# Tuning a nanobody against a RelE/ParE family toxin

The target was a RelE/ParE family toxin from a type II toxin-antitoxin system in Nocardia, or possibly one domain of it. The site combined a largely hydrophobic patch with several arginines.

Target sequence: MKYAFEFRPAARRSLRAMPQADAIGLLNALTTLGDDPYAVNPAVKPLTGYAGLYRIRYGNYRAVYRVDDGRLVILVVHAGHRREIYRSL

Starting nanobody: DVQLVESGGGLVQPGGSLRLSCAASGRTSDIYVMGWFRQAPGKEREFIGAINWISGSTYYAVSEKGRFTISRDNSKNTLYLQMNSLRPEDTAVYYCAASSDIRISPRRADYDYWGQGTLVTVSS

Computed backbone of the complex, before any changes:
Amino acid sequence: MKYAFEFRPAARRSLRAMPQADAIGLLNALTTLGDDPYAVNPAVKPLTGYAGLYRIRYGNYRAVYRVDDGRLVILVVHAGHRREIYRSL
Amino acid sequence: DVQLVESGGGLVQPGGSLRLSCAASGRTSDIYVMGWFRQAPGKEREFIGAINWISGSTYYAVSEKGRFTISRDNSKNTLYLQMNSLRPEDTAVYYCAASSDIRISPRRADYDYWGQGTLVTVSS
Repeated sequence: MKYAFEFRPAARRSLRAMPQADAIGLLNALTTLGDDPYAVNPAVKPLTGYAGLYRIRYGNYRAVYRVDDGRLVILVVHAGHRREIYRSL
Repeated sequence: DVQLVESGGGLVQPGGSLRLSCAASGRTSDIYVMGWFRQAPGKEREFIGAINWISGSTYYAVSEKGRFTISRDNSKNTLYLQMNSLRPEDTAVYYCAASSDIRISPRRADYDYWGQGTLVTVSS
């Protein structure tokens, strides 16, 4: 992969709290970004209200990430169920 | 990098009020949460509360029970802590903190940048 993945501690905690099959599926969806995070991907949308942040979906789950092109890193800053991920934002 | 500079600490009598400020500078575009911690002598650094910089939503530690108010001035990149009805047990060094996470956390480890602290002493 051209981009490495990094996870904020809060995102790692959220992934550990998910059902294991859903966490694995969301992680697999994230890996599809690794060669080109800007390629057309129907699972990806910009995060409304947060310039530079994107979300990717897998089933009822979402991951929010930022692309750091200077470091070639996709930084996952948040993850969770779709009903909970926009709460308090 | 981000620099945080606290001000407004000092000596105040019990029952008094004090407003702390925290000026943020540097690469602040990736900062989504700012908050306040304090550390009394011999104790762990304790979360007070934080604000989501985009939405303005606030969250307070249960122990604060309405004596402290967090606010911000986006035009000055400045965070405030209004402290009322101060007690001797509020004596501590108060720290401003900032995070690249998009959700407020009470965990010290989730904050990436810290100010130097400002001392608040509540005494007769």

All structures and binding outcomes here were predicted, not measured. Numbering runs sequentially along each chain rather than following an antibody scheme.

The target's patch included Tyr50, Leu53, Val64, Val77, His78 and Leu89, while its Arg8, Arg13 and Arg66 offered positive charge. The nanobody met this surface with its binding loops, CDR1, CDR2 and CDR3. Each round made substitutions in the best nanobody design so far.

## Round 1: Asp101Ser and Arg108Val

In CDR3, Asp101 formed a salt bridge with the target's Arg8, while Arg108 made no lasting contact. The model suggested that this pair greatly hindered recognition of the target. No reliable binding pose emerged, plausibly because serine could not replace the charge pairing with Arg8.

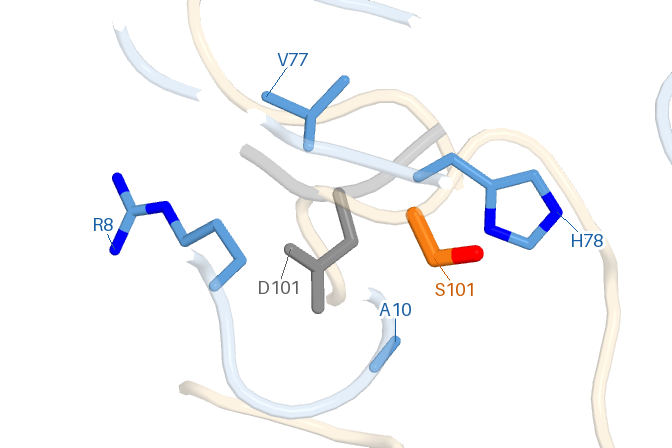
Asp101Ser, with the old side chain in gray, the new one in orange and target residues Arg8, Ala10, Val77 and His78 in blue. Dashes in these pictures mark polar contacts in a single prediction; the discussion ignores those that don't recur across predictions.

## Round 2: Asp101Pro and Arg107Tyr

Asp101 changed again, alongside CDR3's Arg107, which lay against the target's like-charged Arg13. This variant was predicted to bind far less readily, and its placement was uncertain. Any relief from repulsion may have been outweighed by losing the acid or stiffening the loop with proline.

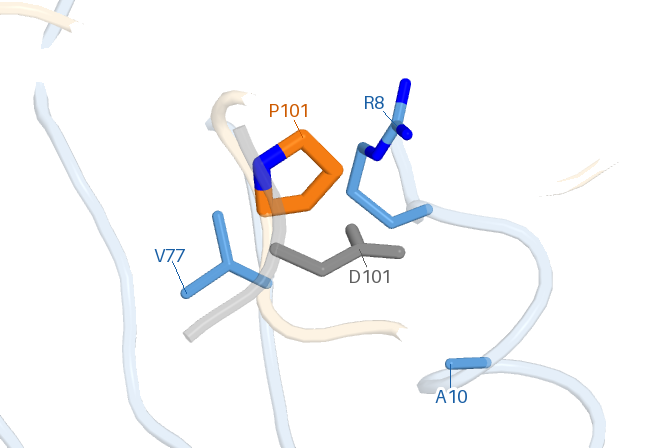
Asp101Pro laid onto the earlier pose, with target residues Arg8, Ala10 and Val77.

## Round 3: Asp30Ser and Arg107Lys

Asp30 in CDR1 rested against the target's Arg66, and Arg107 against its Arg13. The computed effect on binding was a large reduction from the best design so far. With no dependable pose, the contacts could not explain why such mild changes cost so much.

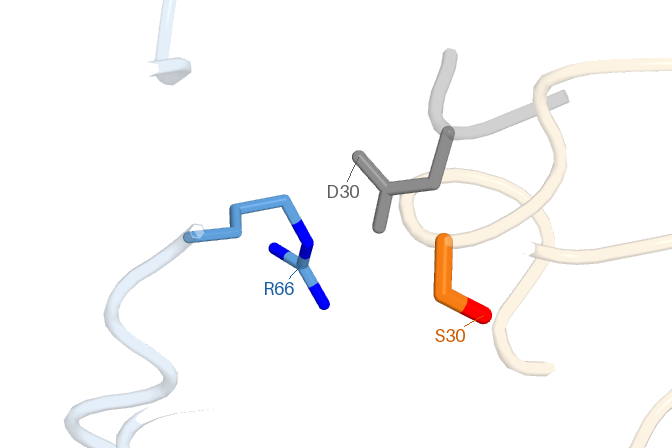
Asp30Ser with the target's Arg66.

## Round 4: Asp101Leu and Asp112Glu

Both CDR3 aspartates made salt bridges to the target's Arg8. Modelling indicated that replacing them badly impaired recognition and left no convincing pose. Leucine removed a charge and glutamate moved one farther out, so either could have upset the pairing.

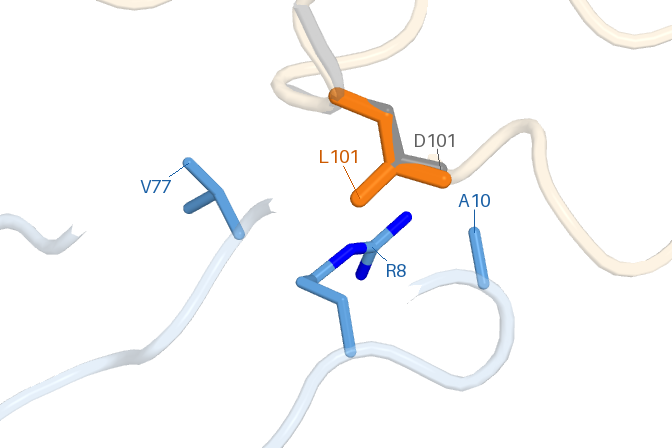
Asp101Leu overlaid on the earlier pose, with target residues Arg8, Ala10 and Val77.

## Round 5: Arg103Leu and Asp110Val

In CDR3, Arg103 touched the target's His78 and Leu89 and hydrogen-bonded to His78 and the Glu84 backbone. Asp110 formed a salt bridge with the target's Arg13 and a backbone hydrogen bond to its Arg8. The altered nanobody was expected to bind much less readily. It could not be placed reliably, perhaps because hydrophobic side chains could not sustain the polar links.

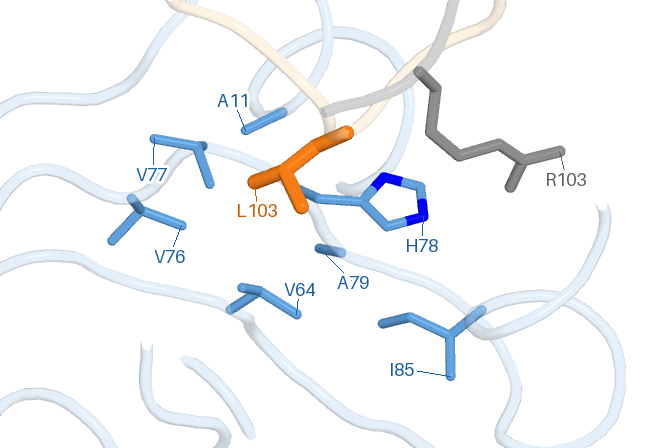
Arg103Leu laid onto the earlier pose, with target residues including Val77, His78 and Ile85.

## Round 6: Ser55Glu and Asp112Lys

Ser55 in CDR2 only grazed the target's Leu89, while Asp112 paired with its Arg8. The predicted effect was a steep drop in binding, without a trustworthy pose. Putting a positive lysine near Arg8 probably turned attraction into repulsion.

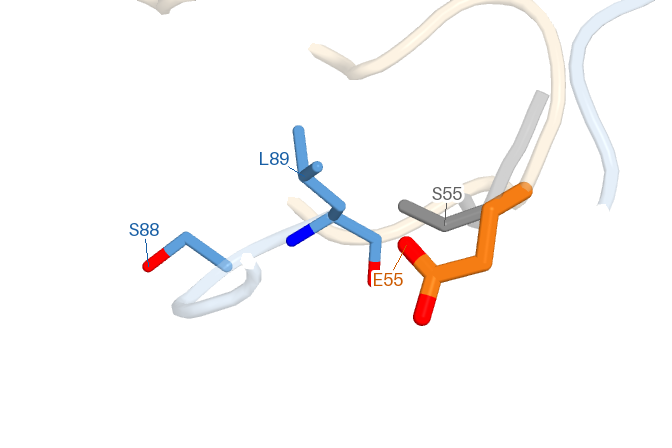
Ser55Glu overlaid on the earlier pose, with target residues Ser88 and Leu89.

## Round 7: Ser100Ala and Arg103Thr

Ser100 in CDR3 brushed the target's Arg66 and Val77, while Arg103 engaged its His78, Glu84 and Leu89. The model suggested that these substitutions enhanced recognition, and both were carried forward.

Ala100 lightly touched the target's Arg8 and Val77, and Thr103 kept only the packing against His78. These contacts did not explain the gain, though shedding a bulky arginine may have let the loop settle more comfortably.

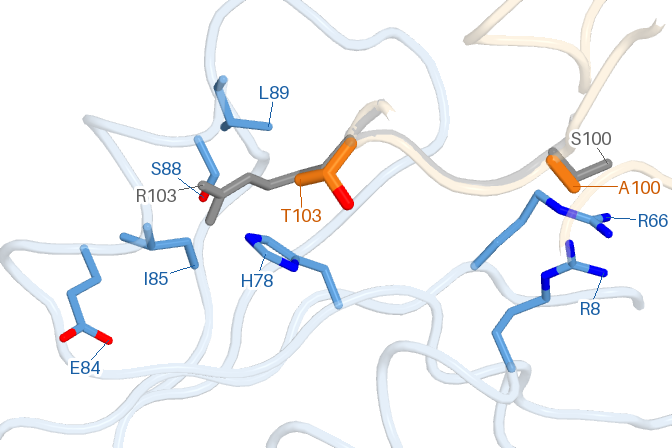
Arg103Thr and Ser100Ala, with target residues including Arg8, Arg66, His78, Glu84 and Leu89.

## Round 8: Ile102Arg and Ser105Arg

In CDR3, Ile102 nestled among the target's Tyr50, Val64, Val77, His78 and Leu89, while Ser105 skimmed its Arg13. With both arginines installed, the nanobody was predicted to bind far less readily and had no clear pose. Burying a charge in the hydrophobic patch was probably costly, and Arg13 may also have repelled the new Arg105.

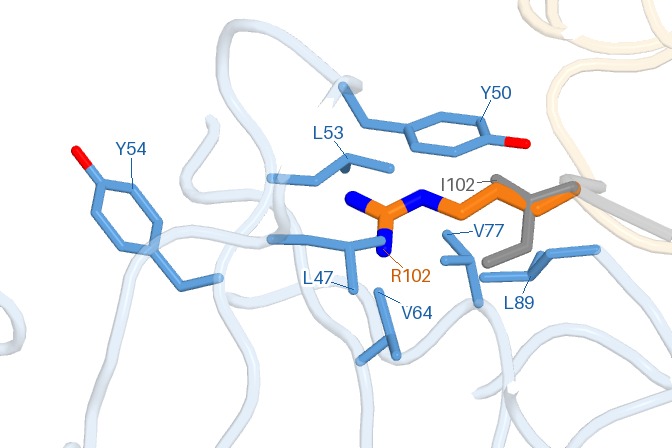
Ile102Arg laid onto the earlier pose, with target residues including Tyr50, Val64, Val77 and Leu89.

## Round 9: Ile54Phe and Ser55Asn

In CDR2, Ile54 leaned on the target's Tyr50, and Ser55 just reached its Leu89. Against the best design so far, computed binding fell sharply. No reliable pose was found, so a poor fit for the larger phenylalanine remained only a possibility.

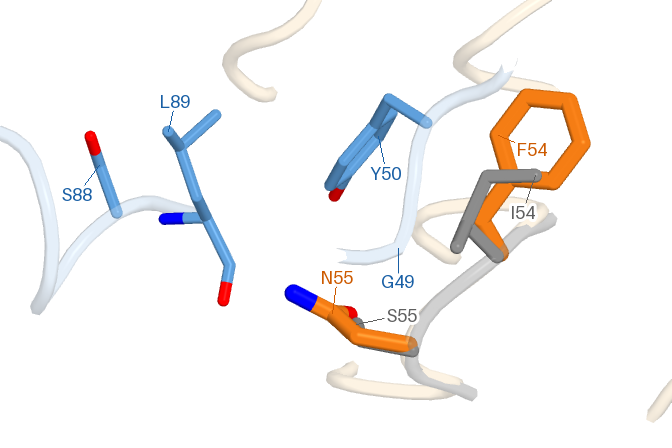
Ile54Phe and Ser55Asn, with target residues Gly49, Tyr50, Ser88 and Leu89.

## Round 10: Asp30Tyr and Asp112Gln

In the best design so far, Asp30 made a salt bridge to the target's Arg66, and Asp112 to its Arg8. The model indicated that this pair strongly hindered recognition. Tyr30 and Gln112 still touched their respective arginines, but without charge pairing. Losing the acid beside Arg8 was a plausible cause, as was tyrosine's bulk.

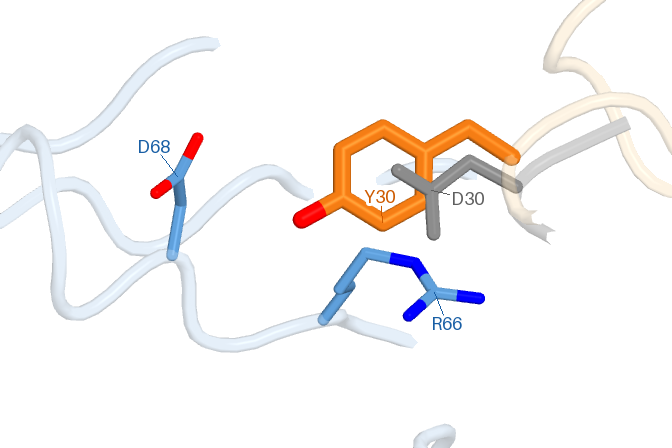
Asp30Tyr with target residues Arg66 and Asp68.

## Round 11: Ile54Lys and Ser55Asn

These substitutions again replaced the CDR2 residues that lay against the target's Tyr50 and grazed its Leu89. The variant was expected to bind much less readily. Lys54 touched the target's Gly49 and Tyr50 and hydrogen-bonded to the Gly49 backbone, while Asn55 stayed peripheral. Isoleucine may have suited the aromatic ring better, but Ser55Asn accompanied both changes at position 54 and could have been responsible.

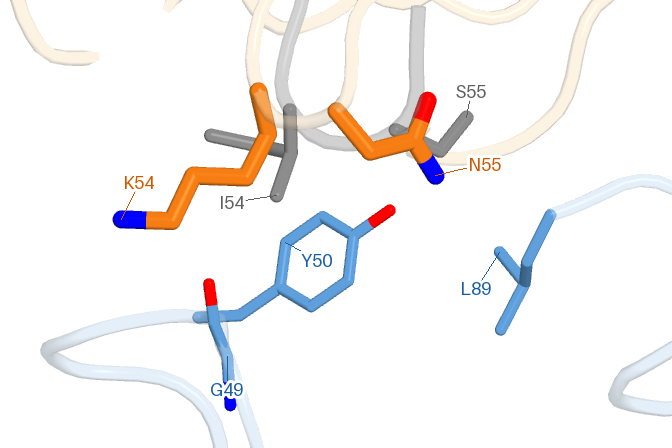
Ile54Lys and Ser55Asn, with target residues Gly49, Tyr50 and Leu89.

## Round 12: Arg27Tyr and Ile102Val

Arg27 in CDR1 had no consistent target contact, whereas Ile102 occupied the hydrophobic patch. The modelled effect on binding was a large reduction. Tyr27 also stayed uninvolved, and Val102 kept the target's Val77, His78 and Leu89 but lost its Tyr50 and Val64. Valine, only one carbon smaller, seemed too short to span the patch.

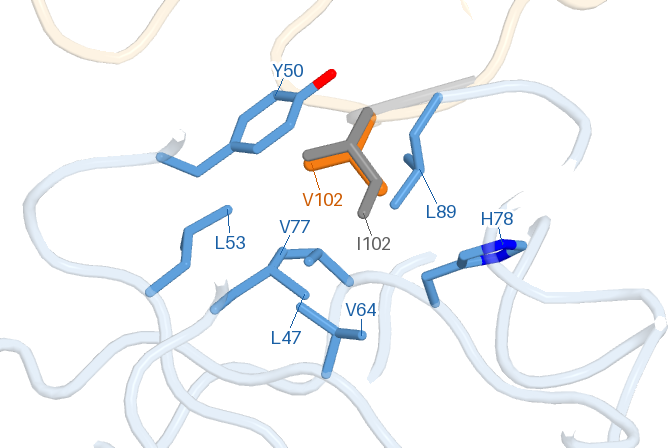
Ile102Val with target residues including Tyr50, Val64, Val77, His78 and Leu89.

## Round 13: Ser55Leu and Asp101Tyr

Ser55 lightly touched the target's Leu89, and Asp101 paired with its Arg8. The prediction was that these changes severely weakened recognition, leaving the pose unresolved. Every variant lacking Asp101 had fared poorly, which pointed to its charge, although it was never changed alone.

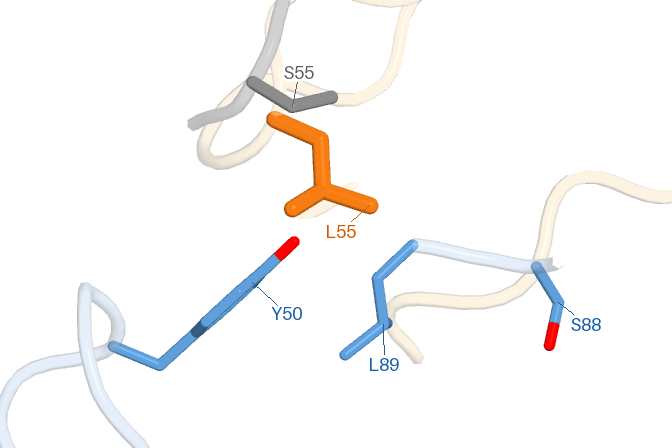
Ser55Leu overlaid on the earlier pose, with target residues Tyr50, Ser88 and Leu89.

## Round 14: Ser55Leu and Ile102Asn

The same change beside the target's Leu89 came with a replacement for Ile102 in the hydrophobic patch. This nanobody was predicted to bind far less readily and could not be positioned with confidence. Asparagine is close to isoleucine in size, but its polar amide probably suited those surroundings poorly.

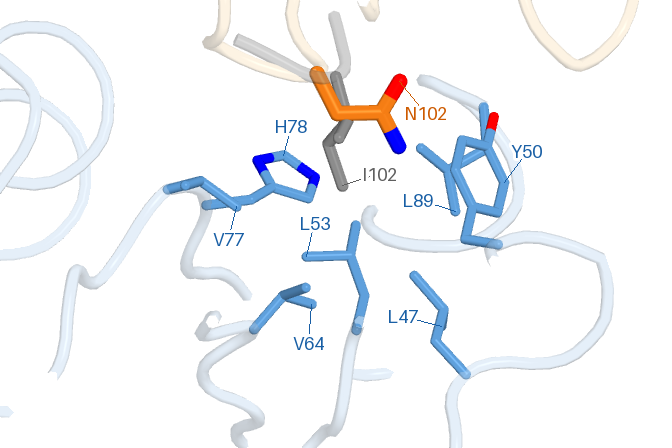
Ile102Asn laid onto the earlier pose, with target residues including Tyr50, Val64, His78 and Leu89.

## Round 15: Asp30Gly and Thr103Leu

Asp30 paired with the target's Arg66, and Thr103 rested on its His78. The computed effect on binding was a reduction, though milder than the earlier losses. Leu103 reached the target's His78, Ser88 and Leu89, while Gly30 hardly met Arg66. The extra packing apparently did not make up for removing the side chain at position 30, or leucine itself was a poor match.

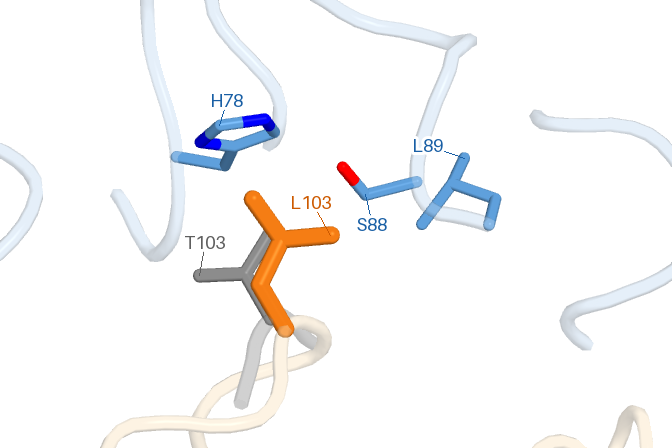
Thr103Leu with target residues His78, Ser88 and Leu89.

## Round 16: Asp30Asn and Thr103Lys

The same residues, facing the target's Arg66 and His78, changed again. The model suggested that this pair enhanced recognition, and both substitutions were kept.

Asn30 stayed against Arg66, exchanging the salt bridge for a hydrogen bond. Lys103 lay along the target's His78 and Leu89 and hydrogen-bonded to the backbone of its Glu84 and Arg87. The nanobody's Ala100 and Asp101 also gained packing against the target's Arg8. Lysine's slender stem and amino tip probably suited this spot, though neither substitution was tested alone.

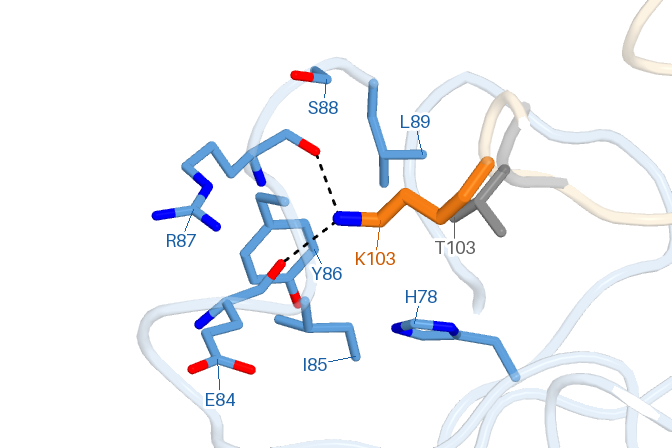
Thr103Lys with target residues including His78, Glu84, Arg87 and Leu89.

## What this target wants from a binder

The best design overall came from round 16 and carried Asp30Asn, Ser100Ala and Arg103Lys relative to the start. Its predicted binding was far better than the starting nanobody's, with moderate confidence in the interface.

Final nanobody: DVQLVESGGGLVQPGGSLRLSCAASGRTSNIYVMGWFRQAPGKEREFIGAINWISGSTYYAVSEKGRFTISRDNSKNTLYLQMNSLRPEDTAVYYCAASADIKISPRRADYDYWGQGTLVTVSS

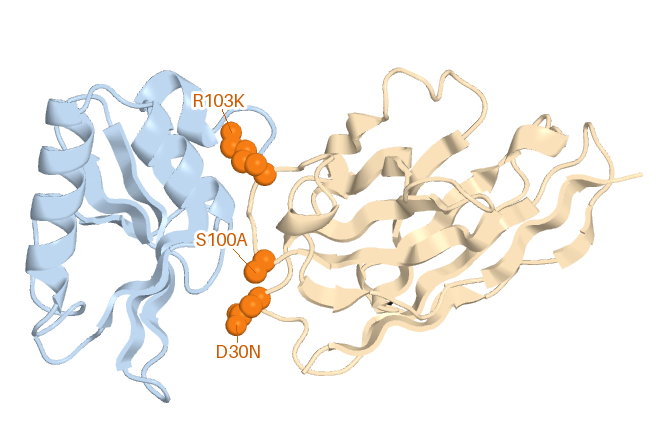
The final complex, with the target in pale blue, the nanobody in pale orange and side chains that differ from the start as orange spheres.

Substitutions always came in pairs, so lessons about single positions were inferences. The predictions favored a hydrophobic center, with the nanobody's Ile102 spanning the target's Tyr50, Val64, His78 and Leu89. The nanobody's Ile54 and its unchanged Tyr32 and Asn52 also met Tyr50. For the charged surface, they favored aspartates at nanobody positions 101, 110 and 112, facing the target's Arg8 and Arg13.

The best model also had a small alanine at 100, a hydrogen-bonding asparagine at 30 for the target's Arg66, and a lysine at 103 reaching the target's C-terminal backbone. The predictions argued against removing or reversing the CDR3 negative charges, putting a shorter, polar or charged residue at 102, or replacing Ile54 and Ser55 together with larger residues.